The target was the probable protein adenylyltransferase MntA.

Target sequence: MTSFAQLDIKSEELAIVKTILQQLVPDYTVWAFGSRVKGKAKKYSDLDLAIISEEPLDFLARDRLKEAFSESDLPWRVDLLDWATTSEDFREIIRKVYVVIQEKEKTVEKPTAL

Starting nanobody, numbered sequentially rather than by an antibody scheme: QVQLQESGGGLVQAGGSLRLSCAASGNELDTRDLGWYRQAPGKEREFVAAILWDLETFYADSVKGRFTISRDNAKNTVYLQMNSLKPEDTAVYYCASILGKYWGQGTQVTVSS

This is the structural model for those sequences.
């Protein structure tokens, strides 16, 4: 299973990331990639997240995510990648090593709007 | 508006057990992802455990294997079962939303040797 790569962040930090993603982009699958997945992260390395979109994310969604991560207690920055606008060459790089952070919901039951 | 109310604290001998409860009321979305934090005198507040709306759980390394977080969605209550307690577990335990917006008033846990 391709999602068994280890994610190099603390348990509390992962809880924060998942909470933000579920609140703001519950309908998207999200992958972590980059140094924290490849075992090459330093203490303050960014967390790289790909929002697996089919259409470019609107400005409000991107801005709300950026603001939420910036206001959180995470000790490093979160870089957000919009899959829909990412080159196929870079997508192939990401596909080689990633961790699934959130699966988009398949059922009818979703959280109500925030 | 959200209210978080802790209960279940007290005095216990080392090796003993306690169960803390956090009753949550108010906006359901703001009480979906809850955690426990603790603060000992003269120390910074530290993360203990979290439970998310999908029941995924997270633990600080210092409590793994001894503490278990769970929830009862019908009662909107989160529990922290604390086993094999040590004097260093002595602290005020707080229930809080994961993003830190809402905090309970805390419940004292004292573990004597």
């Amino acid at each position: 299973m391709t999602s068994f790569a280890q994610l190099d962040i603390k348990s509390e930090e992962l809880a924060i990331v998942k909470t933000i993603l579920q609140q703001l982009v519950p309908d998207y699958t999200v992958w972590a990639f980059g140094s924290r997945v490849k075992g090459k992260a330093k203490k303050y390395s960014d967390l790289d997240l790909a929002i697996i979109s089919e259409e470019p994310l609107d400005f409000l969604a991107r801005d709300r995510l950026k603001e939420a991560f910036s206001e959180s207690d995470l000790p490093w920055r979160v870089d957000l990648l919009d899959w829909a606008t990412t080159s196929e060459d870079f997508r192939e790089i990401i596909r080689k090593v990633y961790v699934v952070i959130q699966e988009k919901e398949k059922t009818v039951e979703k959280p109500t709007a925030l | 508006q959200v209210q978080l109310q802790e209960s279940g604290g007290g005095l216990v001998q080392a090796g003993g057990s306690l169960r803390l409860s956090c009753a949550a009321s108010g906006n359901e979305l703001d009480t979906r992802d809850l955690g426990w934090y603790r603060q000992a005198p003269g120390k910074e507040r530290e993360f203990v455990a979290a439970i998310l709306w999908d029941l995924e759980t997270f633990y600080a390394d210092s409590v793994k294997g001894r503490f278990t977080i769970s929830r009862d969605n019908a009662k909107n209550t989160v529990y922290l079962q604390m086993n094999s307690l040590k004097p260093e577990d002595t602290a005020v335990y707080y229930c809080a939303s994961i993003l830190g917006k809402y905090w309970g008033q805390g419940t004292q846990v004292t573990v004597s040797s």

Nothing was measured in a laboratory; the structures and the effect of every swap were predicted computationally.

The first round changed leucine 29 to proline in the binder's CDR1, and computed binding went up. Both residues only grazed the target's Gln23, so the contacts did not explain the gain. Proline restricts the backbone and may have steadied the loop in a useful shape. The swap was carried forward.

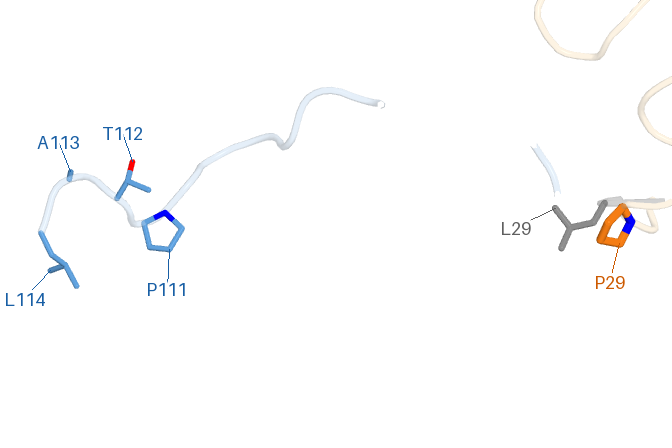
Leucine 29 to proline, with the old side chain in gray, the new one in orange and target residues Pro111, Thr112, Ala113 and Leu114 in blue. In every panel, a dashed line is a polar contact in that particular model; the description keeps to bonds found in a majority of the models.

Swapping leucine 52 to phenylalanine in CDR2 was predicted to be severely damaging relative to the best design so far. Leu52 had rested against the target's Lys18, and the phenylalanine reached Ala15 as well. The added contact brought no benefit, perhaps because a rigid ring fitted this part of the helix less comfortably than the smaller leucine. Leu52 stayed.

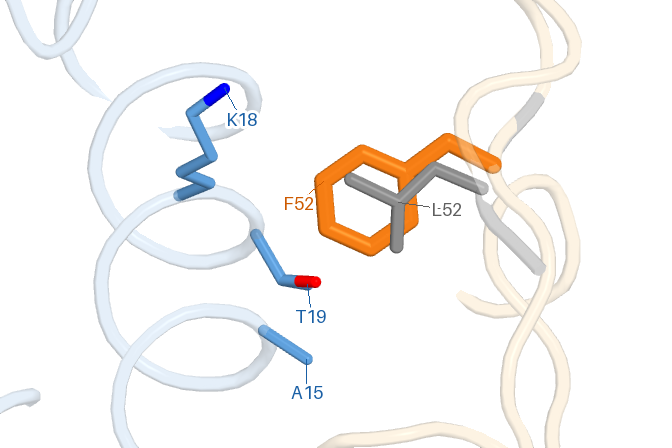
Leucine 52 to phenylalanine, shown with target residues Ala15, Lys18 and Thr19.

Changing tyrosine 59 to phenylalanine, also in CDR2, left computed binding about the same. Both residues made a backbone hydrogen bond to the target's Ser11, an interaction that would not need the tyrosine hydroxyl. The swap was not adopted.

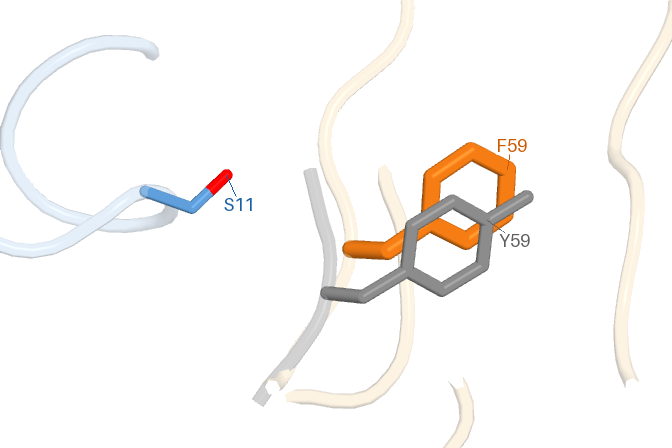
Tyrosine 59 to phenylalanine beside the target's Ser11.

The next round changed the neighboring phenylalanine 58 to threonine, and the variant was predicted to bind far more weakly. The ring of Phe58 had lain across the target's Ser11, Leu14, Ala15 and Lys18, spanning about two turns of helix. With threonine, the binder could not be placed reliably on the target. A short, polar side chain probably could not replace that broad nonpolar surface, and Phe58 was retained.

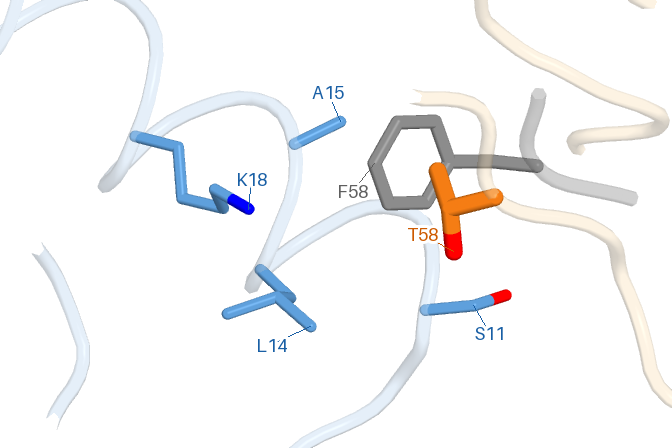
Phenylalanine 58 to threonine, with target residues Ser11, Leu14, Ala15 and Lys18.

In CDR1, aspartate 30 to glutamate was predicted to be tolerated, with no clear gain. The swap lengthened the side chain while preserving its negative charge, yet either residue only brushed the target's Gln23. The best design so far kept Asp30.

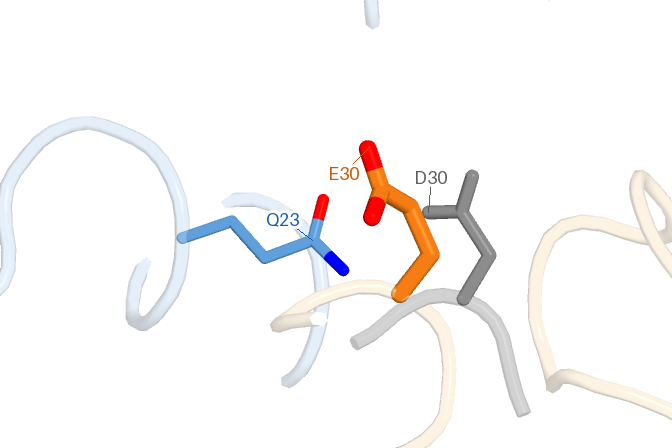
Aspartate 30 to glutamate near the target's Gln23.

The swap of isoleucine 98 to glutamine in CDR3 was expected to reduce affinity greatly. Ile98 had sat against the target's Ala15, Ile16 and Thr19. Glutamine kept Ala15 and Thr19 but lost Ile16, and the binder shifted on the target. A polar amide is costly to bury without hydrogen-bond partners, which may have made it a poor match for this largely nonpolar patch. The swap was discarded.

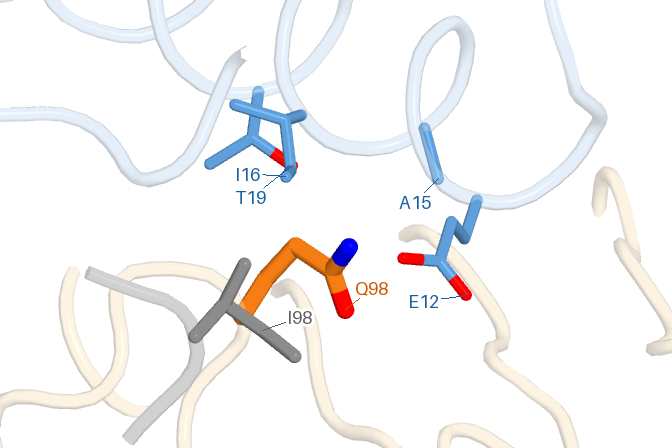
Isoleucine 98 to glutamine, with target residues Glu12, Ala15, Ile16 and Thr19.

When CDR2 was changed from phenylalanine 58 to asparagine, computed binding went down sharply. The ring had covered the target's Ser11, Leu14, Ala15 and Lys18, whereas the variant had no dependable bound arrangement from which to read contacts. As with threonine, a small polar residue seemed unable to stand in for the ring, so Phe58 remained.

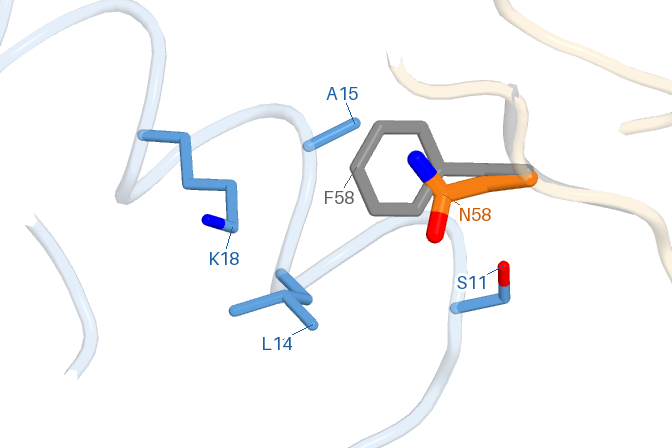
Phenylalanine 58 to asparagine, with the variant superimposed on the earlier design's pose beside target residues Ser11, Leu14, Ala15 and Lys18.

Changing leucine 55 to glycine in CDR2 made little difference to predicted affinity. Neither residue held a consistent contact with the target, which probably explained why an entire side chain could be removed at no evident cost. The swap was not carried forward.

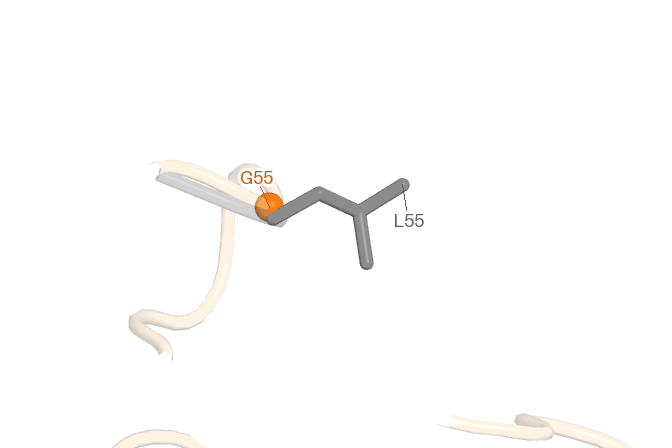
Leucine 55 to glycine, with no target residue near enough to be drawn.

The following round changed glycine 100 to lysine in CDR3, and the variant was predicted to bind more tightly. Gly100 had made no lasting contact, but the lysine formed salt bridges with the target's Glu12 on the helix and Asp73 in a loop, and also leaned against Asp73. The binder's framework residue Tyr37 gained a hydrogen bond and close contact with Glu12. A long, positively charged side chain appeared well suited to joining these acidic groups, and it may also have positioned Glu12 for Tyr37. Lys100 joined Pro29 in the best design so far.

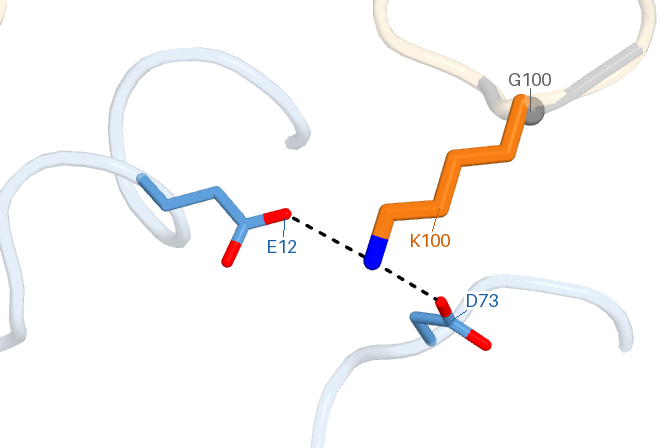
Glycine 100 to lysine, shown with the target's Glu12 and Asp73.

At the same position, lysine 100 to tyrosine was expected to reduce affinity. Tyrosine still lay against the target's Asp73, but both salt bridges disappeared, as did the contacts between binder Tyr37 and target Glu12. The binder's Ile98 picked up contact with the target's Thr19 without making up the difference. The comparison suggested that charge mattered here beyond simply filling space, and Lys100 was kept.

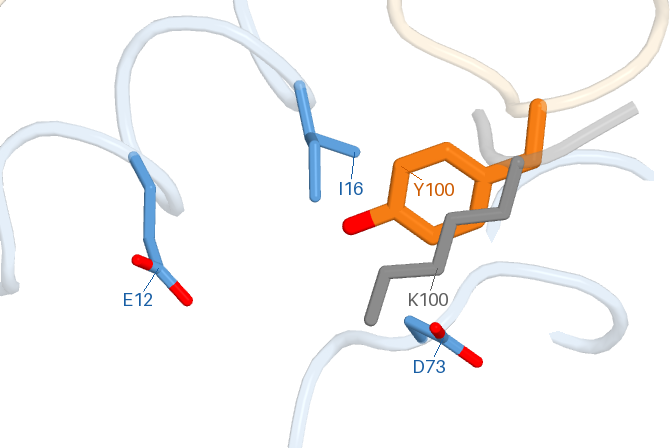
Lysine 100 to tyrosine, with target residues Glu12, Ile16 and Asp73.

Swapping phenylalanine 58 to valine in CDR2 sent computed binding far down. Valine touched the target's Ser11 but no longer reached Leu14, Ala15 or Lys18, although binder Ile98 again gained contact with target Thr19. Because valine is nonpolar, the result implied that hydrophobic character was insufficient without the ring's reach. The swap was dropped.

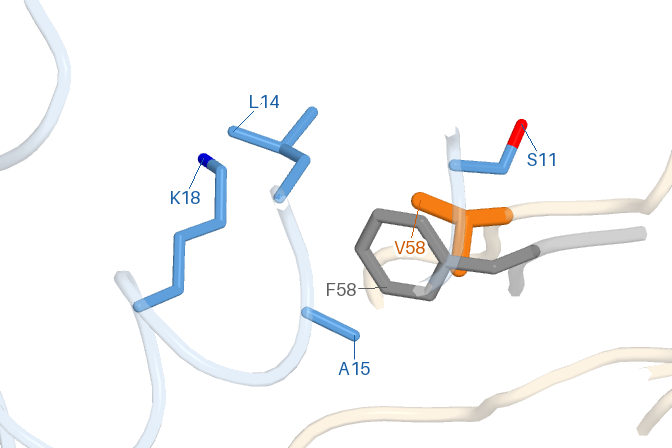
Phenylalanine 58 to valine beside target residues Ser11, Leu14, Ala15 and Lys18.

With phenylalanine 58 to tryptophan, the binder was predicted to bind much more weakly. The larger ring retained the target's Ser11, Leu14, Ala15 and Lys18 and added Phe4, while the binder's Glu56 ceased to pack against Lys18. The extra bulk may have disturbed the surrounding fit, though the contacts did not fully account for so large a loss. Phe58 stayed, having fared better than both smaller and larger replacements.

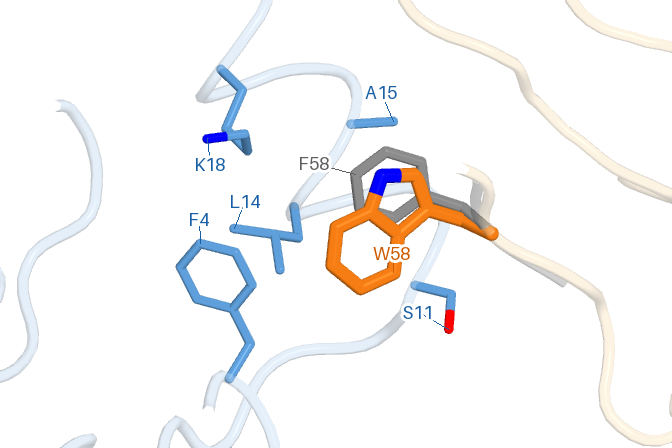
Phenylalanine 58 to tryptophan, with target residues Phe4, Ser11, Leu14, Ala15 and Lys18.

Elsewhere in CDR2, alanine 50 to glutamine was predicted to be highly damaging. Ala50 had only skimmed the target's Ala15, whereas glutamine pressed against Glu12. The binder's Tyr37 lost its hydrogen bond and packing with that glutamate, and its Tyr59 lost the backbone hydrogen bond to target Ser11. The longer side chain probably crowded a space that neighboring interactions needed, so alanine may have been useful precisely for its small size. It was retained.

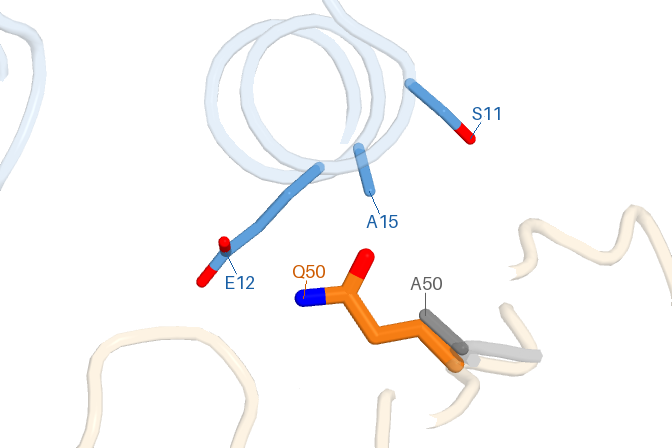
Alanine 50 to glutamine, shown with the target's Ser11, Glu12 and Ala15.

A swap of aspartate 33 to tyrosine in CDR1 was expected to reduce affinity substantially. Asp33 had both touched and hydrogen-bonded to the target's Thr19. Tyrosine spread across Thr19, Gln22 and Gln23 and bonded to Gln22 instead. The wider contact apparently could not compensate for the lost Thr19 bond, the lost charge or the added bulk, effects that this swap did not separate. Asp33 remained.

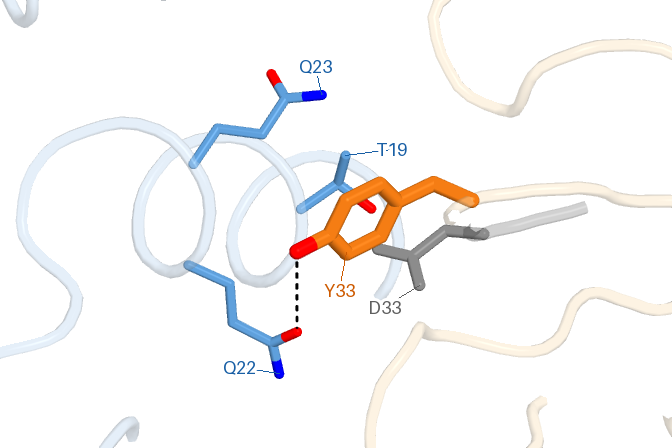
Aspartate 33 to tyrosine, with target residues Thr19, Gln22 and Gln23.

Changing aspartate 30 to asparagine in the same loop left computed binding essentially level. In the best design so far, Asp30 now formed a hydrogen bond to the target's Gln23. Asparagine made only glancing contact there, while binder Ile98 gained contact with target Thr19. Neither the charge nor the hydrogen bond at position 30 seemed essential, but the swap offered no advantage and was set aside.

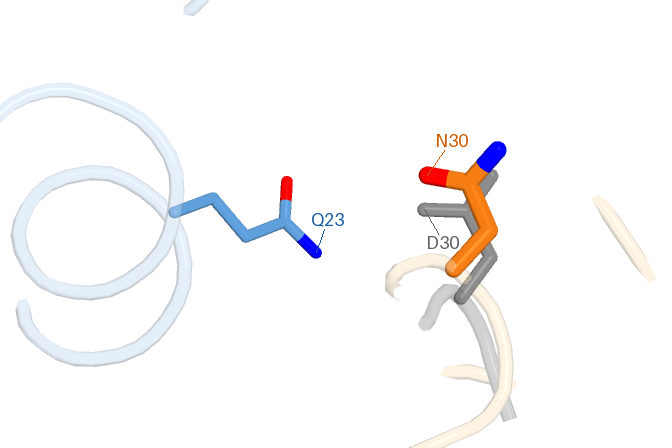
Aspartate 30 to asparagine beside the target's Gln23.

In CDR3, leucine 99 to isoleucine made computed binding go down. Leu99 had nestled against the target's Thr19 and Ile20, whereas isoleucine lost Ile20 and scarcely reached Thr19. The two side chains are equal in size, but isoleucine branches closer to the backbone, which likely kept its nonpolar surface from meeting the helix. Leu99 was kept.

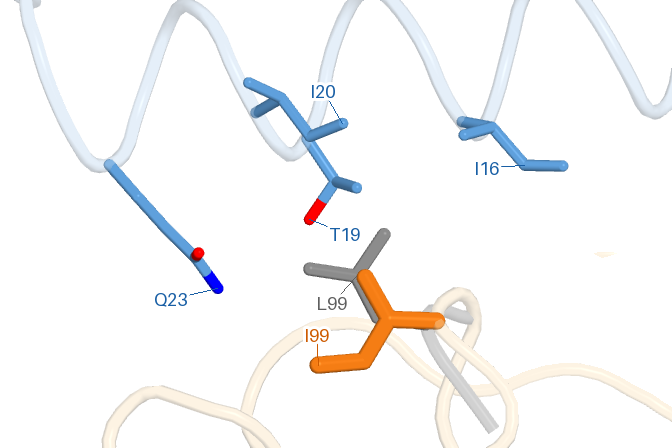
Leucine 99 to isoleucine, with target residues Ile16, Thr19, Ile20 and Gln23.

At the adjacent position, isoleucine 98 to leucine was predicted to be tolerated, with binding about unchanged. Ile98 had contacted the target's Ala15 and Ile16, and leucine contacted Ala15 and Thr19. Glutamine had earlier touched that same pair and fared far worse, so its polarity was a likelier cause of that decline than the loss of Ile16 alone. The leucine was not adopted.

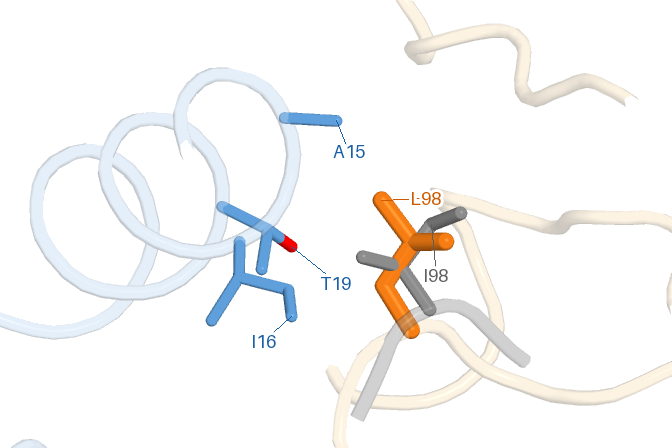
Isoleucine 98 to leucine, shown with the target's Ala15, Ile16 and Thr19.

The best design overall carried two swaps, leucine 29 to proline and glycine 100 to lysine. It was predicted to bind far more tightly than the starting nanobody, and its interface was modelled with confidence.

Final sequence: QVQLQESGGGLVQAGGSLRLSCAASGNEPDTRDLGWYRQAPGKEREFVAAILWDLETFYADSVKGRFTISRDNAKNTVYLQMNSLKPEDTAVYYCASILKKYWGQGTQVTVSS

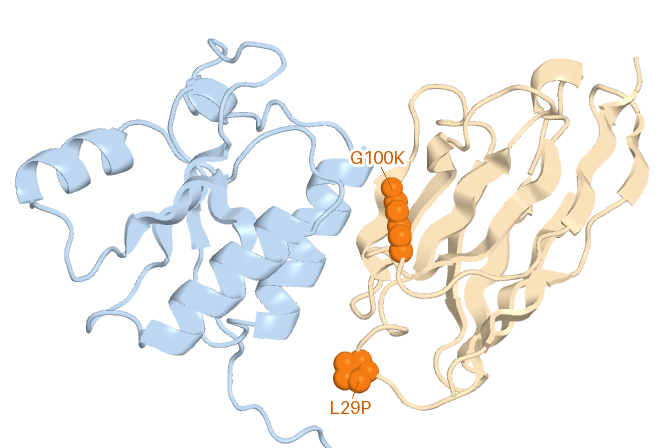
The whole final complex, with the target in pale blue, the binder in pale orange and the side chains that differ from the start as orange spheres.

Taken together, the predictions favored a binder that closely fitted the target's helix from Ser11 to Gln23 and reached across to Asp73. Nonpolar contact was best supplied by phenylalanine at binder position 58, leucines at 52 and 99, and either isoleucine or leucine at 98. Around these, the predictions favored a short hydrogen-bonding aspartate at 33 facing the target's Thr19, a positive lysine at 100 between the target's Glu12 and Asp73, a small residue at 50 and proline at 29. The modelled interface also included a salt bridge from binder Glu56 to target Lys18 and contacts from binder Tyr37 and Phe47 to target Glu12, although those binder positions were never varied. Positions 30, 55 and 59 accepted the swaps tried.

The predictions argued against shrinking or enlarging Phe58, placing a polar residue at 98, moving the branch point at 99, removing the positive charge at 100, or adding bulk at 33, 50 or 52. Several larger side chains touched more of the target while lowering computed binding, so matching its shape and charge appeared to matter more than extending the contact.